Q: What is the target, and where does the binder sit?

A: It is a DUF3888 domain-containing protein from Priestia megaterium, possibly just one domain of it. The binder, a nanobody, covers a strand, nearby helices and an exposed loop.

Q: Here are the sequences, each numbered sequentially rather than by an antibody scheme.

Target: MKKNLCILSIITFIIFTFPINPKVEAVKPAVNEQYLQTSFLMLLDPYATKVINEKVGKDRSYSYFETQILSITKLEEGGYIVKVLYKTYTGPFNPPYGLETITFQIQSGSVKVIGFEHKKG

Starting binder: QVQLQESGGGLVQAGGSLRLSCAASGTTLSIKDVGWYRQAPGKERELVASISTGGSTNYADSVKGRFTISRDNAKNTVYLQMNSLKPEDTAVYYCAVAISPEGGRSAFLLYWGQGTQVTVSS

Predicted structure:
Amino acid sequence: MKKNLCILSIITFIIFTFPINPKVEAVKPAVNEQYLQTSFLMLLDPYATKVINEKVGKDRSYSYFETQILSITKLEEGGYIVKVLYKTYTGPFNPPYGLETITFQIQSGSVKVIGFEHKKG
Amino acid sequence: QVQLQESGGGLVQAGGSLRLSCAASGTTLSIKDVGWYRQAPGKERELVASISTGGSTNYADSVKGRFTISRDNAKNTVYLQMNSLKPEDTAVYYCAVAISPEGGRSAFLLYWGQGTQVTVSS
Repeated sequence: MKKNLCILSIITFIIFTFPINPKVEAVKPAVNEQYLQTSFLMLLDPYATKVINEKVGKDRSYSYFETQILSITKLEEGGYIVKVLYKTYTGPFNPPYGLETITFQIQSGSVKVIGFEHKKG
Repeated sequence: QVQLQESGGGLVQAGGSLRLSCAASGTTLSIKDVGWYRQAPGKERELVASISTGGSTNYADSVKGRFTISRDNAKNTVYLQMNSLKPEDTAVYYCAVAISPEGGRSAFLLYWGQGTQVTVSS
């Protein structure tokens, strides 16, 4: 029985099983994720309401709880592309409904609407 | 910060009545459009009744003649009086308010309450 094969197995097993990764409990975020998302969406309101007004109509309304961030893509030059779905109502509460997909380009100190798609909801 | 609190839900026999209340803080309901919605299990949320800033009311066909929306401006509260209740009225009821963003923009933000359960037994 070759002792070298047993030594390699023991060393590999000891290295693999040695607790170099201490037990890590998931760290709760320092901030509430829903509040972070809602506050971020509130910052987008001036740009979202402007493009909805221009492209769909002045009588549209939407709620943060129904608004979905579909994607966030990092740009190599810095900045982010953010795609958001808004579910809209006619006037405050009424049909017909709308689905507004808005694409934002966010850079330091700048927010631009670079895409807009409307569908009936 | 706008907050809406619904109350007055509960269990009631068919043919009975309930009065729902929606009390607001952080906004003045008398100068806003306010609506009551409901959502039954497995169904989409539907408009039940609304009241405009001018006092005009609108009702879903399923509740016309049975439900009445009203407001008490002194209490900053909107009510839904529900009479002749049926089992199909069983749902969570939500109030909502439409608020313009600053600057009088035409698009509105909708704020929803947490909801109150109404259960109508046969």

How do they meet?

A: The binder's CDR3 pairs backbone to backbone with the target strand around Y62, while binder D33, Y37, L47 and A98 gather around the target loop's P92 and F93. Nothing here is measured: every structure and every effect on binding is a model's prediction. Each design is compared with the template, the best one so far.

Q: If the binder carried S to F at position 100, would its predicted binding get stronger?

A: Yes, much stronger, and this becomes the template. In CDR3, S100 has no steady contact, whereas F100 packs on target P92, probably because an aromatic face suits a proline ring. The pose also shifts: binder S106 pairs with the backbone of target Y62, binder A107 moves from target T49 to Y64, and binder N58 hydrogen-bonds to target N94. That rearrangement may supply part of the gain.

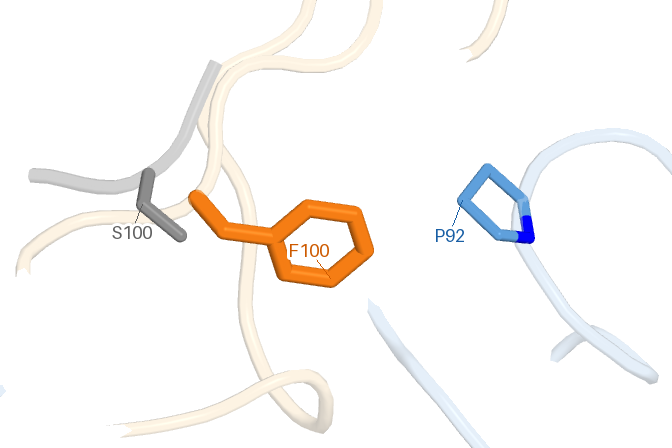
S to F at position 100 beside target P92, with the old binder overlaid on the new pose, the old side chain gray, the new one orange and target residues blue. Throughout, dashed lines are the polar contacts of just the one model drawn; some don't hold up in repeat predictions, and the text doesn't count them.

Q: Does N to E at position 58 improve predicted recognition of the target?

A: No, recognition is essentially unaffected, so the template stays. This CDR2 residue trades its hydrogen bond and packing with target N94 for packing on P95, while binder R45 reaches target F65. The hydrogen bond appears replaceable.

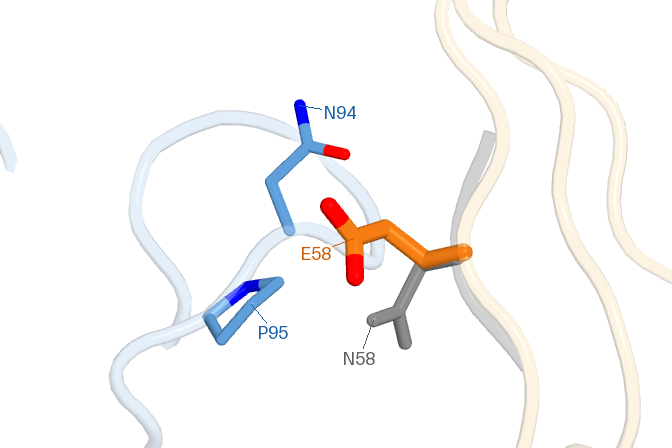
N to E at position 58 with target N94 and P95, the old binder overlaid on the new pose.

Q: Would A to I at position 98 tighten or loosen the modelled grip?

A: Loosen it considerably, so A98 stays. Either side chain at this CDR3 position packs on target P92 and F93, but with isoleucine, binder D33 loses P92. The branched side chain probably crowds a space that alanine already fills.

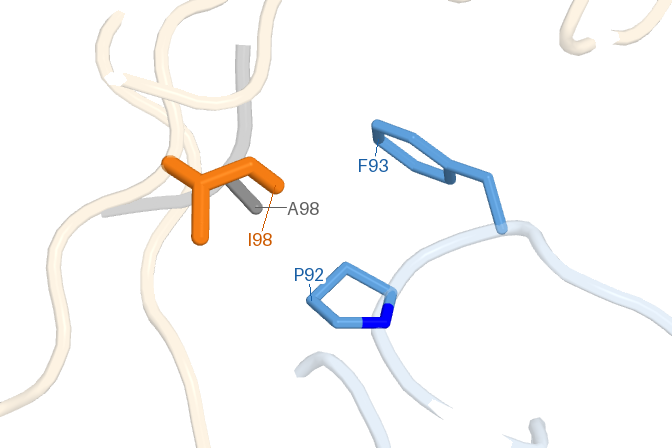
A to I at position 98, with target P92 and F93.

Q: Would F to L at position 108 make the binder better in the predictions?

A: Probably not; it looks unchanged, and the template keeps F108. That CDR3 ring packs on target S61, Y62, S63, Y89 and P92. Leucine retains packing only on S63 and P92, but preserves the backbone hydrogen bonds to target Y62 and Y64. Binder Y37 and L110 gain packing on target E66, and binder E44 forms a salt bridge with target K87, which may compensate.

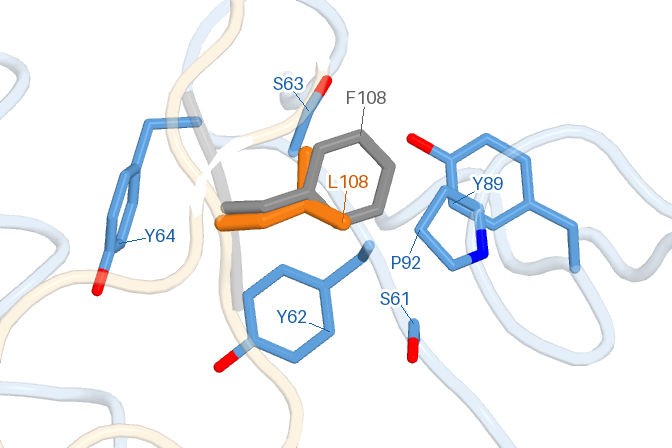
F to L at position 108, with target S61 through Y64, Y89 and P92.

Q: Is predicted binding lost with F to E at position 108?

A: Yes, it declines sharply, and the mutation is dropped. The model no longer places the binder reliably, so there are no new contacts to interpret. A charged carboxylate is plausibly costly where the ring lay against the target's tyrosines and proline.

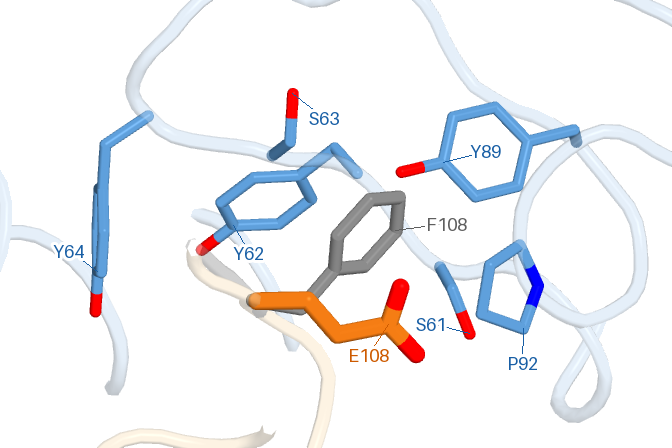
F to E at position 108, with target S61 through Y64, Y89 and P92.

Q: With D to P at position 33, would binding be expected to strengthen?

A: Yes, it would, and this design becomes the template. In CDR1, D33 packs only on target P92, while P33 reaches F93 too. Binder L110 also gains packing on target E66. A nonpolar ring likely suits this hydrophobic patch better than a charge, and may steady the binder's loop.

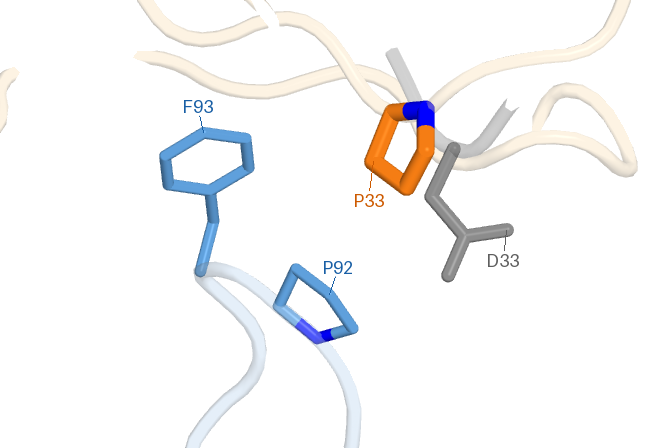
D to P at position 33, with target P92 and F93.

Q: Does G to M at position 35 confer better recognition in the model?

A: No, recognition worsens greatly, so G35 stays. This CDR1 glycine only grazes target F93, whereas methionine packs on it. The pose shifts, bringing binder F108 onto F93 and binder L109 onto target M42. However, binder P33 and Y37 lose F93, and Y37 loses its hydrogen bond to target E66. Glycine seems to leave room that F93 needs.

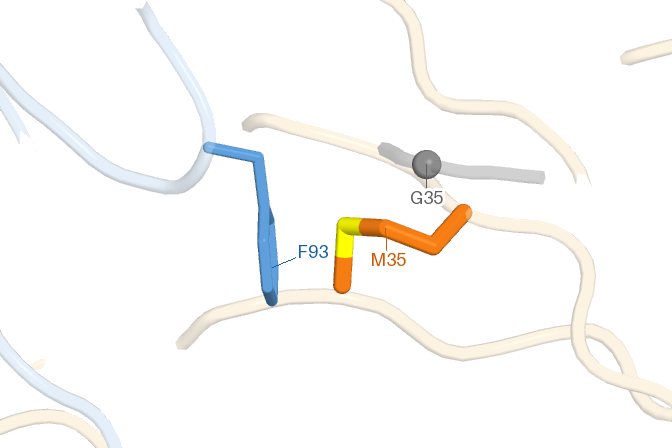
G to M at position 35, with target F93.

Q: Would K to Y at position 32 tighten or loosen the predicted hold?

A: Neither, likely, and the template stands. This CDR1 position makes no lasting target contact with either side chain. Binder Y37 gains packing on target E66, without evident benefit.

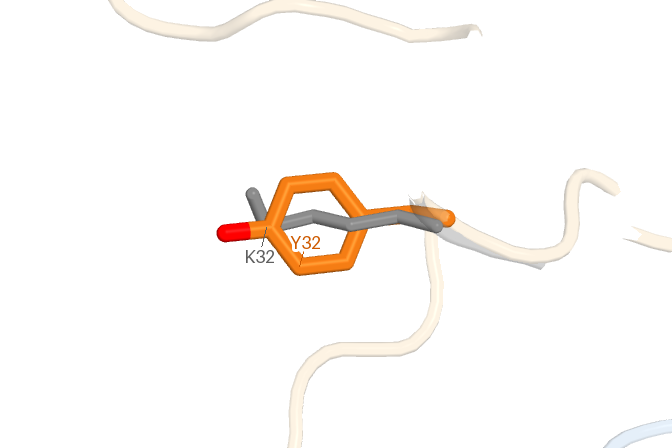
K to Y at position 32, with no target residue near enough to draw.

Q: Is G to D at position 35 expected to make a better binder?

A: Probably not; it looks far worse and is discarded. Aspartate packs on target F93, as does binder F108, but binder Y37 loses both F93 and its hydrogen bond to target E66, and binder L110 loses E66 too. Since a nonpolar and a charged side chain both displace Y37's contacts, space is the likelier problem.

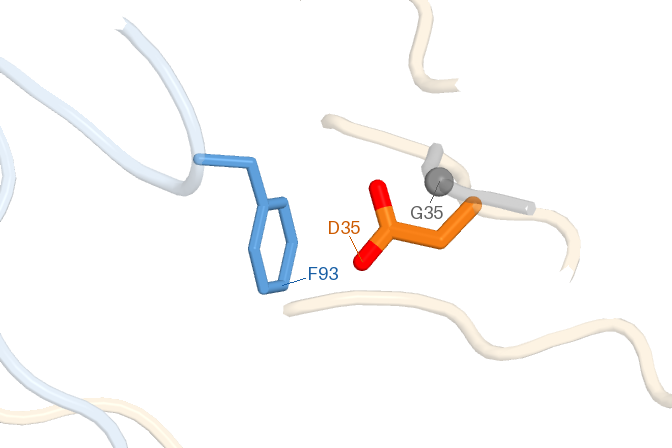
G to D at position 35, with target F93.

Q: Does the model lose binding with V to L at position 34?

A: Yes, predicted binding declines, so V34 stays. Both side chains only brush target F93, and the contacts do not explain the decline. Valine may better support the shape of CDR1.

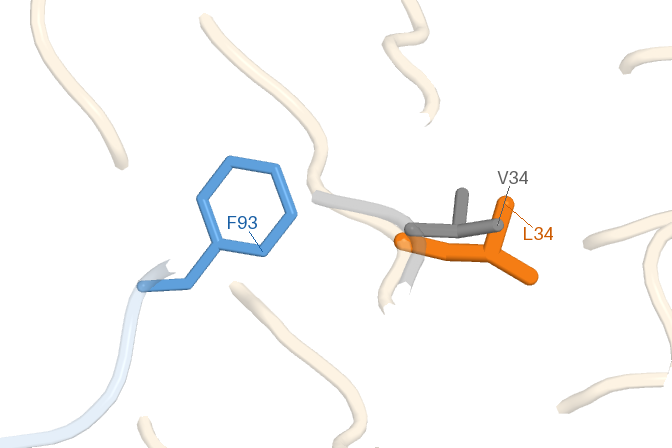
V to L at position 34, with target F93.

Q: If the binder had E to S at position 102, would computed binding get stronger?

A: No, it would stay about the same, as does the template. Neither residue at this CDR3 position holds a steady target contact, so the charge appears to matter little.

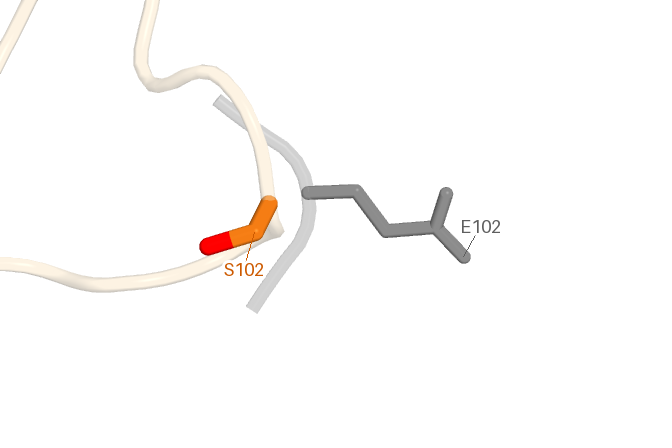
E to S at position 102, with no target residue near enough to draw.

Q: Does S to N at position 106 improve modelled recognition?

A: No, it is about the same, and S106 stays. Asparagine keeps this CDR3 position's backbone pairing with target Y62, adding packing on target T49 and a hydrogen bond to the backbone of target R60. Those additions may merely repay the cost of taking a polar group out of water.

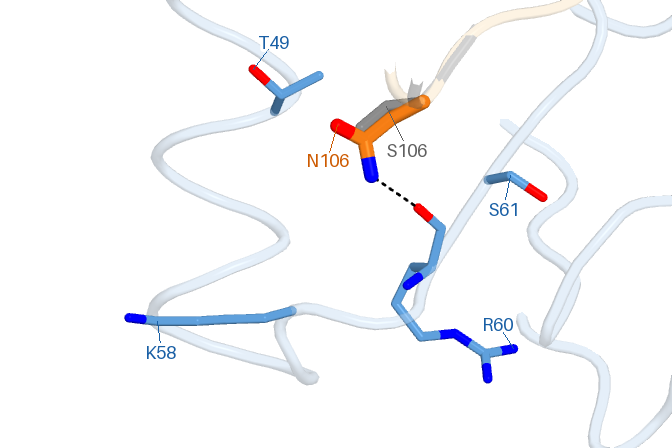
S to N at position 106, with target T49, K58, R60 and S61.

Q: Would L to R at position 110 tighten or loosen the computed grip?

A: Loosen it, so L110 stays. This CDR3 leucine packs on target S63, F65, E66 and F93. Arginine keeps F93, forms a salt bridge with E66 and hydrogen-bonds to target Y89, but gives up S63 and F65. Binder Y37 loses its hydrogen bond to E66, and binder S50 replaces N58 as the hydrogen-bond partner of target N94. The new polar contacts apparently cannot make up for leucine's nonpolar fit.

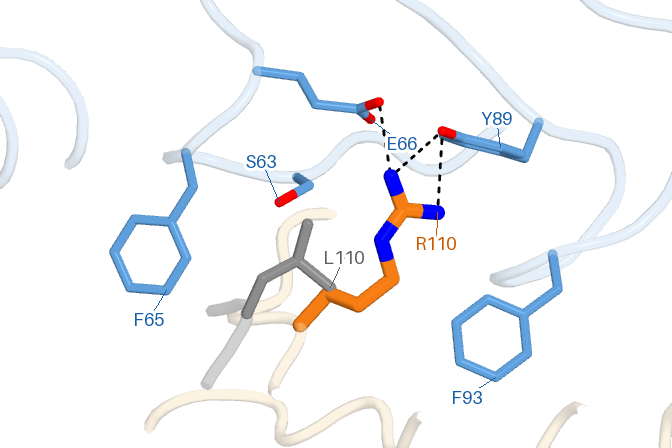
L to R at position 110, with target S63, F65, E66, Y89 and F93.

Q: Would F to I at position 108 give a better binder, as predicted?

A: Probably not; it looks worse, and F108 stays. Like leucine, isoleucine keeps the backbone pairing and the packing on target S63 and P92, but not on S61, Y62 or Y89. The contacts of binder Y37 with target E66 and binder E44 with target K87 appear again, but here binder L110 loses target F65. Branching next to the backbone may fit less well.

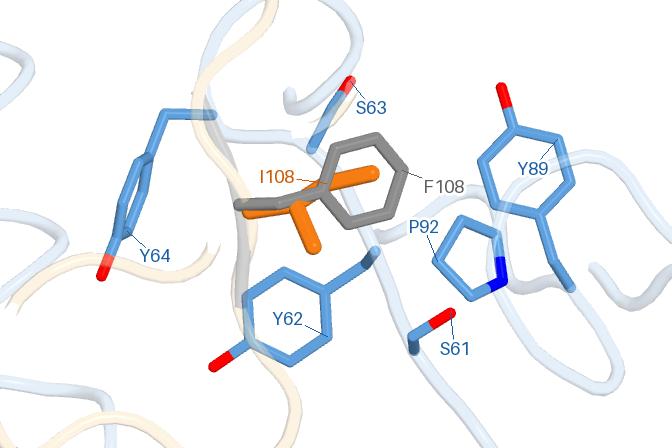
F to I at position 108, with target S61 through Y64, Y89 and P92.

Q: Is modelled binding lost with S to D at position 106?

A: No, it is preserved at about the same level, and the template is unchanged. Aspartate adds packing on target T49 and keeps the backbone pairing with target Y62. Serine, asparagine and aspartate perform alike, suggesting that the backbone does the work here.

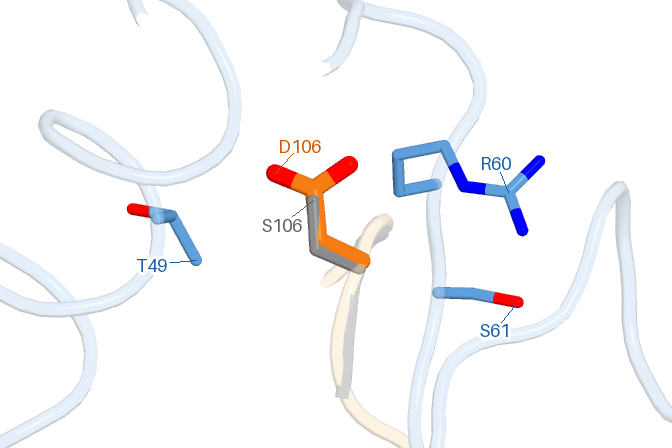
S to D at position 106, with target T49, R60 and S61.

Q: Which design is best overall?

A: The one combining S to F at position 100 with D to P at position 33. It is predicted to bind far better than the start, with a confidently modelled interface.

Final binder: QVQLQESGGGLVQAGGSLRLSCAASGTTLSIKPVGWYRQAPGKERELVASISTGGSTNYADSVKGRFTISRDNAKNTVYLQMNSLKPEDTAVYYCAVAIFPEGGRSAFLLYWGQGTQVTVSS

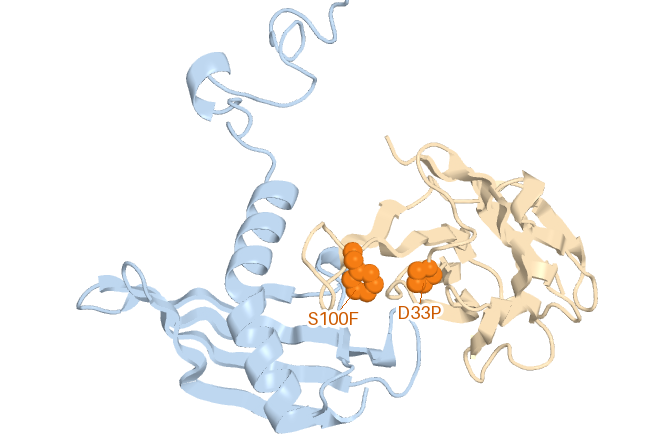
The final complex, with the target pale blue, the binder pale orange and the mutated side chains as orange spheres.

Q: What does this target want from a binder?

A: The predictions favor a nonpolar cradle for target P92 and F93: an aromatic ring at binder position 100, proline at 33, and little bulk at 35 and 98, with framework Y37 and L47 alongside. They also favor CDR3 backbone pairing with target Y62 and Y64, supported by phenylalanine or leucine at binder position 108 and leucine at 110. Binder positions 32, 58, 102 and 106 tolerate the mutations tried. The things to avoid are enlarging binder G35, V34 or A98, isoleucine or glutamate at 108, and arginine at 110, even though it offers a salt bridge.